Side-chain replacements in a nanobody against ThiS

The target was thiamine biosynthesis protein ThiS from Thermoprotei: MVIVRIIDESIKEVNLECSNKSSVNLHKLIEILELNNDIEYMVISDGKVLDESEDICRYKKVIVTVLAEGG

The starting nanobody, numbered sequentially along its chain, was: QVQLQESGGGLEQPGGSLRLSCATSGVDSDFWMIGWYRQAPGKQRELVATFILGPMTRYADFVEGRFTISRDNAKNTVYLQMNGLRPEDTAVYYCHAFDLESNDPDDDDYWGQGTQVTVSS

Backbone model:
């Protein structure tokens, strides 16, 4: 089970059930959570932005937010 | 221990300006989200502006370029400069910090006590 904190206009939390037989990358996560496909998201865990291909199910908690622009 | 203290709220006229301050302790601004949410009476708390992973910023659409988030790391203070104030900006403004390094789902975000901003019609 992975806790997904979604931080966009509001703060939400979802518990993601993971299978031992499949992985969940960012694209799959967007699909599962029914997030807006027209928006670019990033996933953060342990203070680091995860690669799009990274398996979310490796983590206890991840943070999903809209891809921020540099300041 | 994380502590957040807001100040700078008050009563203002439409078109006026205010600068909110959030004094922080125990927050590493490079590995945190830190910024501002607001809550108007009868509404849900909503994002206004935040820093994320250091200098990156995000603003809510309703800000429309009127507000600017900034910070002074030497003073551990985050600011919200609010210009072009409108009556609909009336709300309690909260400083919010979110620990992007935490693996503890029950202990990763913190709120200040809020500062009231009132824009008269």
């Amino acid at each position: 089970m992975v806790i997904v904190r979604i931080i966009d206009e509001s703060i939400k939390e979802v518990n993601l059930e993971c299978s031992n037989k499949s992985s969940v990358n960012l694209h799959k996560l967007i699909e599962i959570l029914e997030l807006n496909n027209d928006i670019e998201y990033m996933v953060i865990s342990d203070g680091k932005v995860l690669d799009e291909s990274e398996d979310i199910c490796r983590y206890k908690k991840v943070i999903v937010t809209v891809l921020a622009e540099g300041g | 221990q994380v502590q957040l203290q807001e100040s700078g709220g008050g009563l203002e006229q439409p078109g006026g300006s205010l600068r909110l301050s959030c004094a922080t302790s125990g927050v590493d601004s490079d590995f945190w989200m830190i910024g501002w949410y607001r809550q108007a009476p009868g509404k849900q708390r909503e994002l206004v502006a935040t820093f994320i992973l250091g200098p990156m910023t995000r603003y809510a659409d309703f800000v429309e370029g009127r507000f600017t988030i900034s910070r002074d790391n030497a003073k551990n203070t985050v600011y919200l400069q609010m210009n072009g104030l409108r009556p609909e900006d009336t709300a309690v403004y909260y400083c919010h910090a979110f620990d992007l390094e935490s693996n503890d789902p029950d202990d990763d975000d913190y709120w200040g006590q809020g500062t009231q901003v009132t824009v008269s019609s």

All structures were predicted, and every binding outcome was computed from their interfaces rather than measured.

Step 1. The binder received Ile52Tyr in CDR2 and Glu101Lys in CDR3. Ile52 had rested on target Met42, and Glu101 had lain against the like-charged target Asp46. Predicted binding was improved, and this variant became the current lead. Tyr52 kept Met42, reached target Ala68 and hydrogen-bonded to the backbone of target Val66, while Lys101 stayed against Asp46. Either the added contacts or the relief of charge repulsion could have helped.

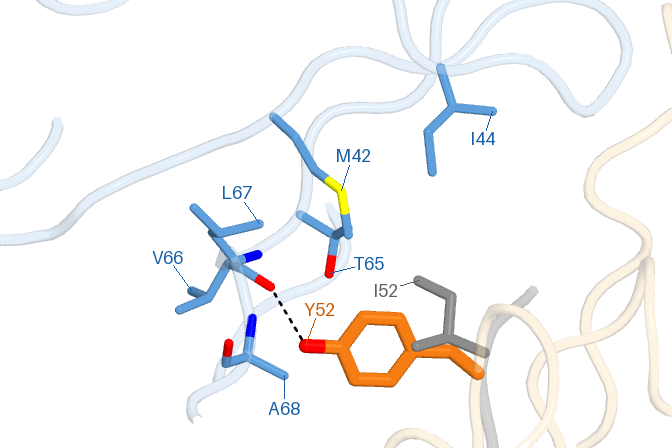
Ile52Tyr near target Met42, Val66 and Ala68, with the old side chain gray, the new one orange and target residues blue. Each close-up shows one of several predicted models, with close polar atoms joined by dashes; the text follows the consensus of the predictions, so the two can differ.

Step 2. Leu53Phe, Thr57Ala and Arg58Tyr in CDR2 were combined with Asp109Ala in CDR3. On the target, Leu53 had touched Met42, Thr57 had grazed Ala68, Glu69 and Gly71, Arg58 had paired with Asp8 and contacted Val66, and Asp109 had paired with Arg5. The set was predicted to impair binding. No reliable pose emerged; removing the salt bridges was a plausible cost, though no replacement was isolated.

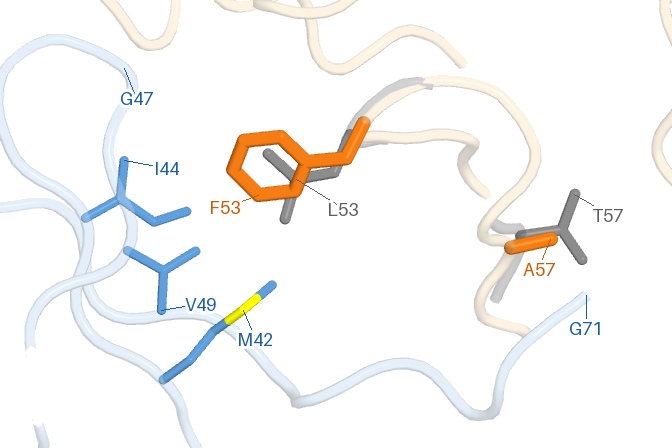
Leu53Phe and Thr57Ala with target Met42, Ile44, Val49 and Gly71.

Step 3. Leu53Met and Pro55Asp in CDR2 accompanied Leu100Phe in CDR3. Leu53 had leaned on target Met42, and Pro55 had no consistent partner. Leu100 had covered target Ile44 and Ile63, its backbone hydrogen-bonded to that of target Gly47. Predicted binding was reduced, so the current lead stood. The complex could not be modelled with confidence, leaving no contacts to explain the loss.

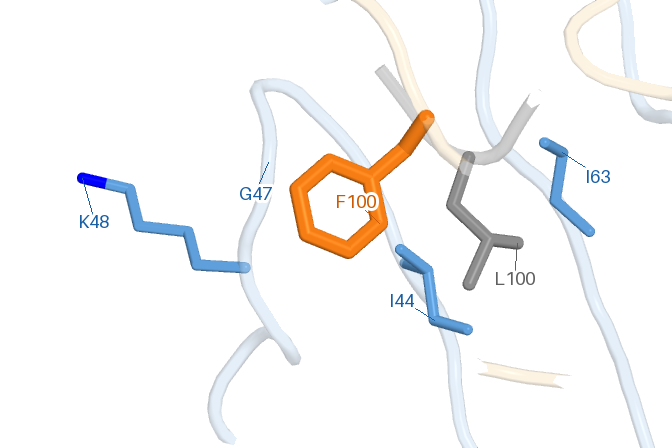
Leu100Phe beside target Ile44, Gly47 and Ile63.

Step 4. Pro55Asp and Leu100Phe were joined by Ser102Thr in CDR3. Pro55 had lacked a steady contact, Leu100 had met target Ile44, Ile63 and Gly47, and the backbone of Ser102 had hydrogen-bonded to target Lys61. Together they were predicted to diminish binding. The pose was uncertain, and the cause could not be traced.

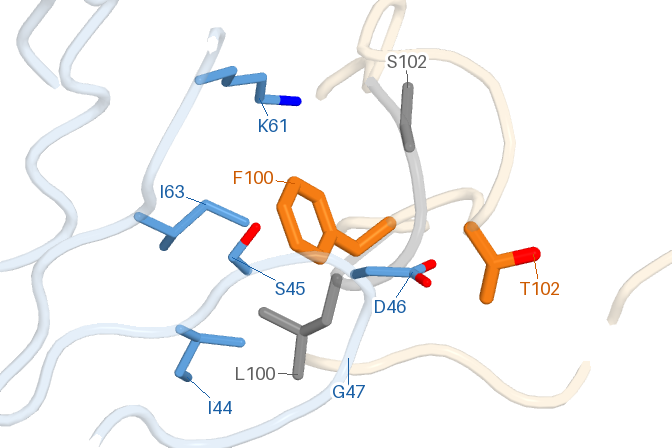
Leu100Phe and Ser102Thr, overlaid on the earlier pose, with target Ile44, Asp46, Gly47, Lys61 and Ile63.

Step 5. Pro55Asp and Ser102Thr were tried as a pair, replacing a proline with no regular partner and a serine whose backbone bonded to target Lys61. Predicted binding was reduced, again without a dependable pose. Leu100Phe was therefore not needed for a loss in this background. Removing a rigid proline or adding a branched threonine might have altered loop shape.

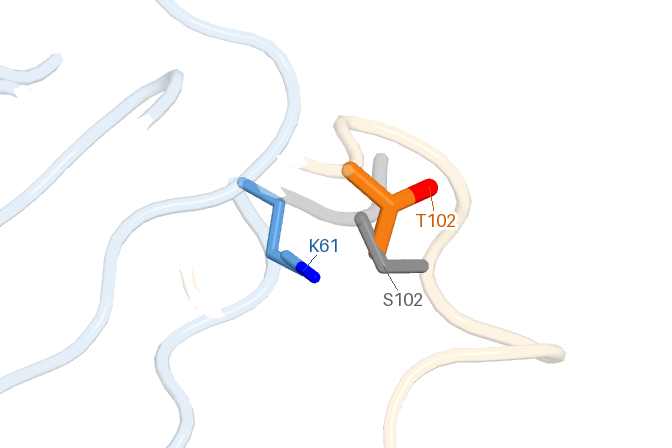
Ser102Thr next to target Lys61.

Step 6. Leu100Phe was paired with Asp109Gln. Leu100 had sat on target Ile44 and Ile63 and bonded to Gly47, while Asp109 had formed a salt bridge with target Arg5. These replacements were predicted to impair binding and were dropped. Glutamine cannot supply aspartate's charge, but without a trustworthy pose neither replacement could be blamed.

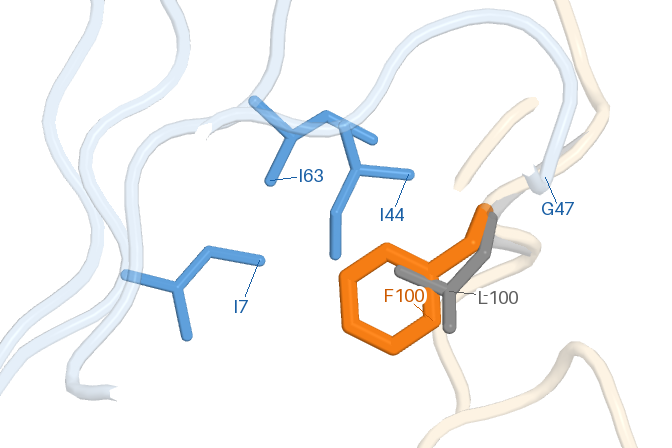
Leu100Phe among target Ile7, Ile44, Gly47 and Ile63.

Step 7. His96Trp and Asp104Gln were made in CDR3, where His96 had contacted target Ile11 and Asp104 had only brushed target Lys61. Predicted binding was essentially unchanged, and the current lead was kept. Trp96 spanned target Ile7 and Ile11, and the backbone of Gln104 bonded to Lys61. However, binder Asp108 lost its salt bridge to that lysine, so gains and losses may have cancelled.

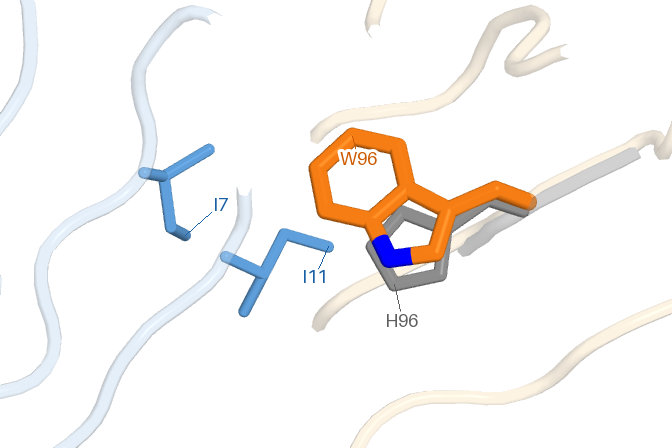
His96Trp against target Ile7 and Ile11.

Step 8. Leu53Met and Leu100Phe were combined with Asn103Gln in CDR3. On the target, Leu53 had touched Met42, Leu100 had engaged Ile44, Ile63 and Gly47, and Asn103 had skimmed Lys61. The variant was predicted to bind about as well as the current lead and was not retained. Phe100 reproduced the leucine's contacts, suggesting room for a ring. Met53 and Gln103 made only glancing contacts.

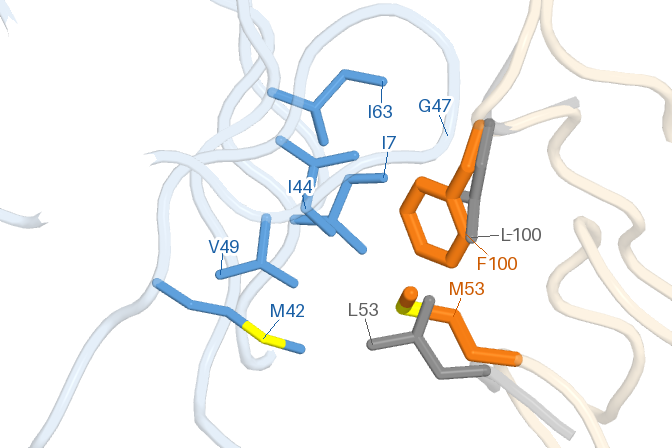
Leu100Phe and Leu53Met with target Met42, Ile44, Gly47, Val49 and Ile63.

Step 9. Leu53Val and Asn103Met replaced the leucine on target Met42 and the asparagine at the fringe of target Lys61. Predicted binding was about the same, leaving the current lead in place. Val53 still reached Met42, Met103 lay against target Asp46, and binder Pro105 gained contact with Lys61. A nonpolar methionine probably had little to offer a carboxylate.

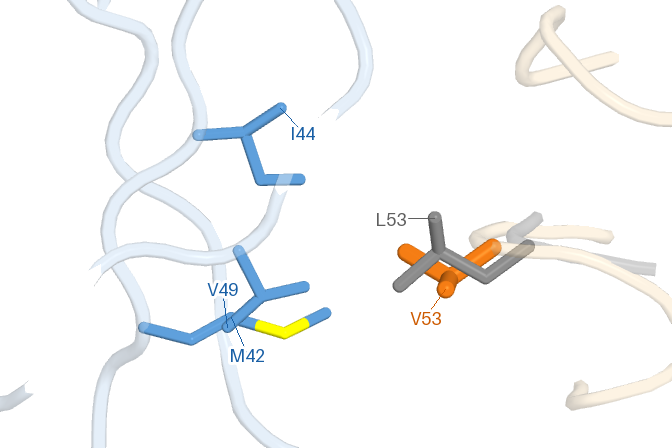
Leu53Val near target Met42, Ile44 and Val49.

Step 10. Phe31Tyr in CDR1 came with Phe98Leu, Asn103Gln and Asp109Gln in CDR3. On the target, Phe31 had grazed Gly47, Phe98 had covered Arg5, Ile7 and Ile63, Asn103 had brushed Lys61, and Asp109 had paired with Arg5. The combination was predicted to boost binding and became the current lead. Tyr31 settled on Gly47, Leu98 kept Arg5 and Ile63, and Gln109 gave up the salt bridge. Gln103 hydrogen-bonded to target Ser45 and the backbones of target Lys60 and Lys61, while the backbone of binder Asp99 also bonded to Lys61. This polar network may have outweighed the lost contacts, although Gln103 had not formed it in step 8.

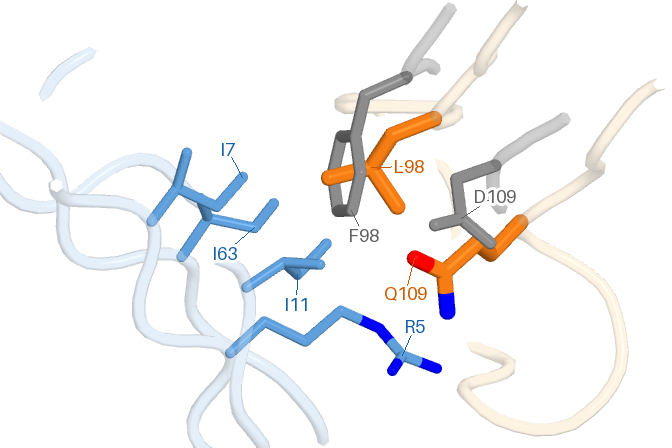
Phe98Leu and Asp109Gln with target Arg5, Ile7, Ile11 and Ile63.

Step 11. The replacements were Tyr31Lys, Leu53Ile and Ser102Met. Tyr31 had rested on target Gly47, Leu53 now lay on target Ile44, and Ser102 had bonded through its backbone to target Lys61. Predicted binding was reduced. Lys31 bonded to the Gly47 backbone, Ile53 moved to target Lys48, and Met102 spread over target Ser45, Lys61, Val62 and Ile63. Meanwhile binder Asp99, Leu100 and Lys101 lost contacts with Lys61, Ile63 and Asp46, respectively, suggesting that the bulkier methionine had displaced its neighbours.

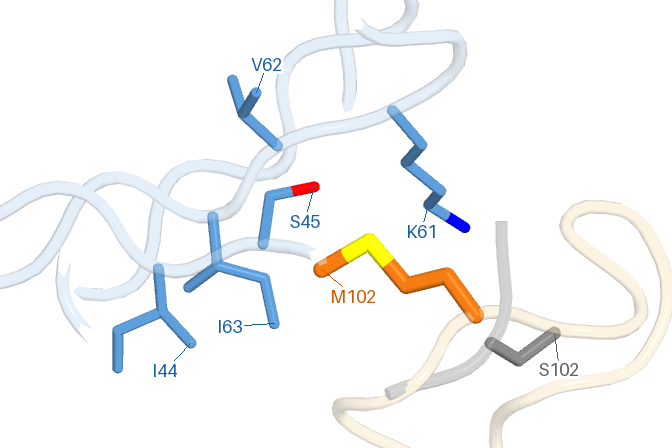
Ser102Met beside target Ser45, Lys61, Val62 and Ile63.

Step 12. Tyr52Lys and Asp99Leu altered the tyrosine lying on target Met42 and the aspartate whose backbone bonded to target Lys61. The pair was predicted to impair binding severely, and no credible pose was found. A charged lysine may have suited the nonpolar Met42 surface poorly, or the aspartate may have been supporting the shape of CDR3.

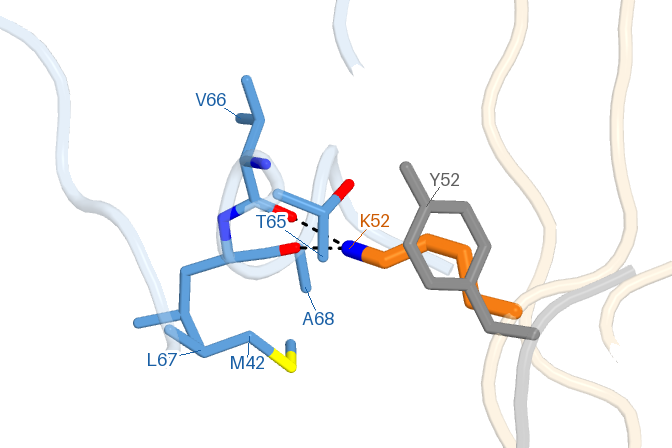
Tyr52Lys near target Met42, Thr65, Val66 and Ala68.

Step 13. Tyr31Ser, Leu98Val, Asp99Trp and Asp108Thr were introduced together. On the target, Tyr31 had touched Gly47, Leu98 had contacted Arg5 and Ile63, Asp99 had bonded to Lys61, and Asp108 in CDR3 had bridged Arg5 and Lys61. Predicted binding was greatly reduced, with no convincing pose. Smaller side chains at 31 and 98, bulk at 99 and the missing charge at 108 were all possible causes.

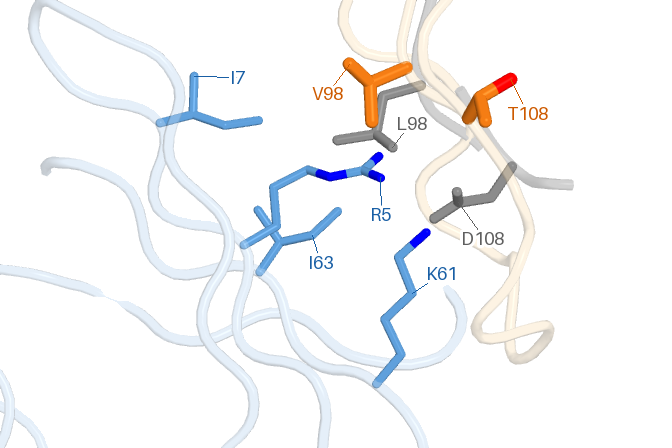
Leu98Val and Asp108Thr with target Arg5, Ile7, Lys61 and Ile63.

Step 14. Pro55Asp, Leu100Phe and Ser102Thr, the set from step 4, were applied to the current lead. Pro55 had no steady partner, Leu100 had covered target Ile44 and Ile63 and bonded to the backbones of target Asp46 and Gly47, and Ser102 had bonded to target Lys61. This time predicted binding was improved, and all three were carried forward. Phe100 lay on Ile44 and Gly47, both it and Thr102 preserved the backbone bonds, and Asp55 had no regular contact. Binder Met33 shifted from target Ile7 to Ile63, which residue 100 had vacated. The replacements from step 10 had apparently made this rearrangement favorable.

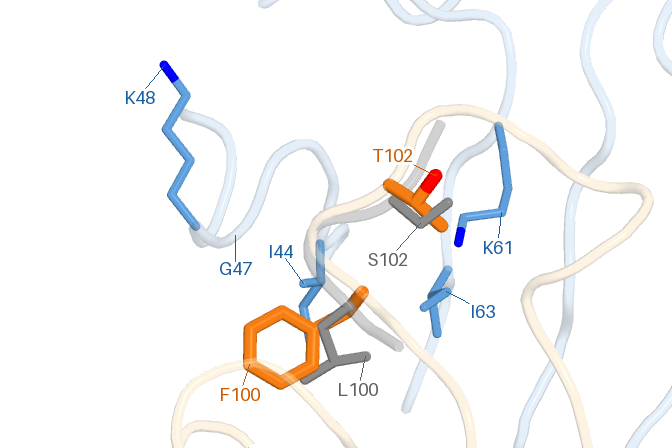
Leu100Phe and Ser102Thr with target Ile44, Gly47, Lys61 and Ile63.

Step 15. Tyr59Leu in CDR2 accompanied Leu98Phe and Lys101Gly. Binder Tyr59 had skimmed target Gly71, Leu98 had touched target Arg5 and Ile63, and Lys101 had contacted target Gly47 and formed a salt bridge with target Asp46. The set was predicted to diminish binding sharply, and its pose was unresolved. Glycine removed the charge pair and may have loosened the loop. Phenylalanine had fitted at 98 earlier, though among different neighbours.

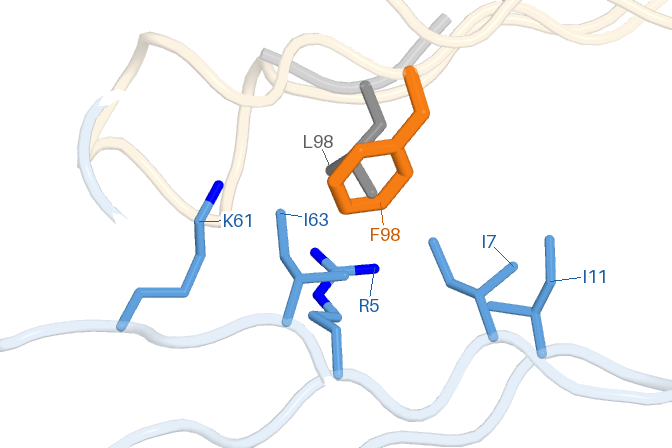
Leu98Phe among target Arg5, Ile7, Lys61 and Ile63.

Step 16. Tyr52Ile, a return to the starting residue, was made with Leu53Met. Tyr52 had contacted target Met42 and bonded to the backbone of target Ala68, while Leu53 had touched target Met42, Ile44 and Val49. The pair was predicted to improve binding and gave the new current lead. Ile52 met target Thr65, and Met53 extended across Ile44, Val49 and target Lys48. Binder Met56 took up Met42 and Ala68, and binder Met33 gained Ile44. Better nonpolar packing across these residues probably compensated for the lost hydrogen bond.

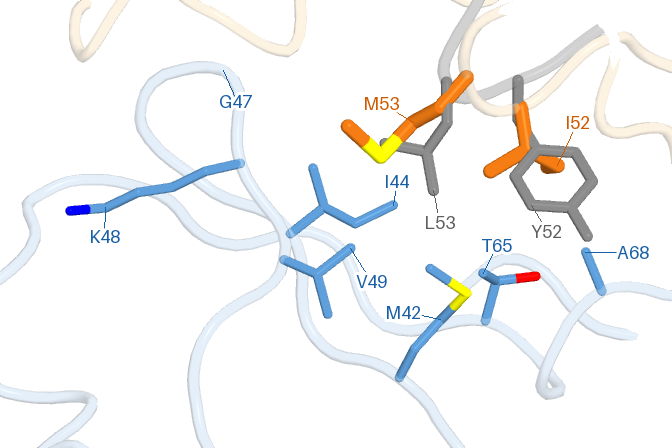
Leu53Met and Tyr52Ile with target Met42, Ile44, Lys48, Val49 and Thr65.

Step 17. Ile34Val in CDR1 was combined with Thr57Ile. Ile34 had no consistent target contact, and Thr57 had only grazed target Ala68 and Glu69. Predicted binding was greatly reduced. Val34 gained no partner and Ile57 merely brushed Glu69, but binder Met33 slipped from target Ile44 and Ile63 to Ile7, and binder Tyr37 lost target Ser10. The effect seemed indirect, perhaps arising from altered packing inside the nanobody.

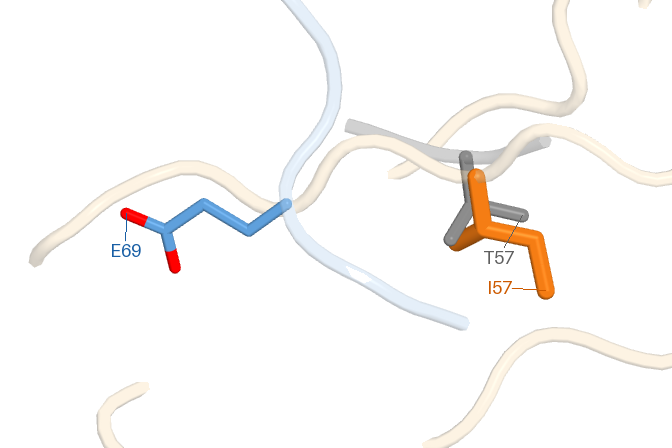
Thr57Ile near target Glu69.

Step 18. Trp32Tyr in CDR1 was paired with Thr57Ile. Trp32 had lacked a steady partner, and Thr57 had lain at the edge of target Ala68 and Glu69. Predicted binding was effectively unchanged, so the current lead remained. Neither new side chain engaged the target consistently. The tolerance of Ile57 here pointed to Ile34Val as the likelier cause of the preceding loss, though it was never tested alone.

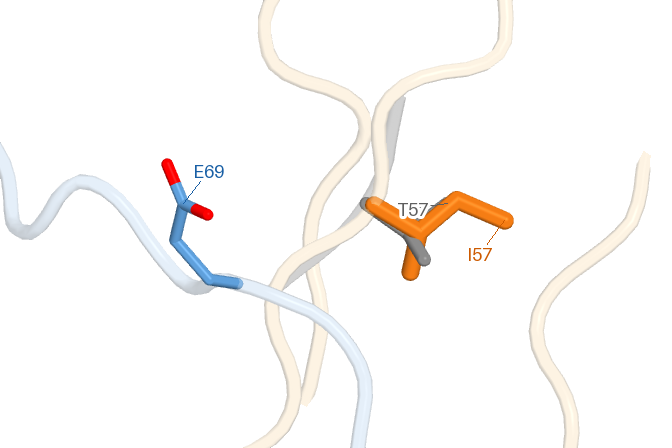
Thr57Ile with target Glu69.

The best design was that of step 16, which had a confidently modelled interface and was predicted to bind far better than the starting nanobody: QVQLQESGGGLEQPGGSLRLSCATSGVDSDYWMIGWYRQAPGKQRELVATFIMGDMTRYADFVEGRFTISRDNAKNTVYLQMNGLRPEDTAVYYCHALDFKTQDPDDDQYWGQGTQVTVSS

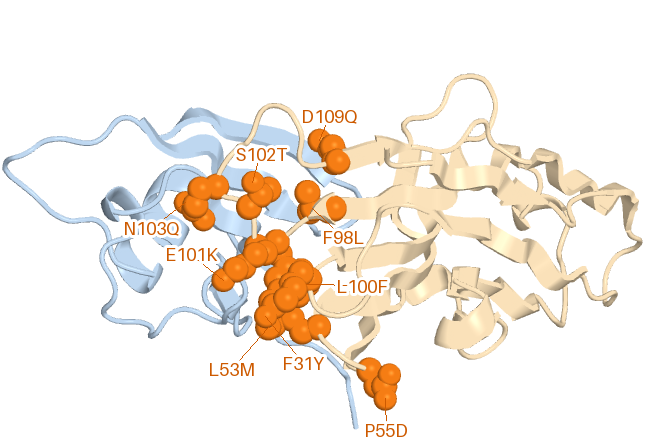
The final complex, with the target pale blue, the binder pale orange and side chains differing from the start as orange spheres.

The predictions favored nonpolar cover for target Met42, Ile44, Val49, Thr65 and Ile63, supplied by binder Met33, Ile52, Met53, Met56, Leu98 and Phe100. Aromatic residues completed the packing, with Tyr31 on target Gly47 and framework Tyr37 and Trp111 on target Ile11.

Around that surface, they favored complementary charges: binder Lys101 opposite target Asp46, and binder Asp108 between target Arg5 and Lys61. A compact serine or threonine at 102 and glutamine at 103 accompanied hydrogen bonds to target Ser45, Lys60 and Lys61. Main-chain pairing of binder Phe100 with target Asp46 and Gly47, and of binder Leu47 with target Glu9, added anchorage, as did binder Arg58 against target Ile7, Asp8 and Val66.

The predictions argued against like charge facing target Asp46, lysine at binder position 52, bulk at 102, shortening Ile34, and removing Arg58, Asp99, Lys101 or Asp108. Each warning came from combined replacements and remained an inference. Context also mattered, since the same set of replacements reduced predicted binding in one lead and improved it in another.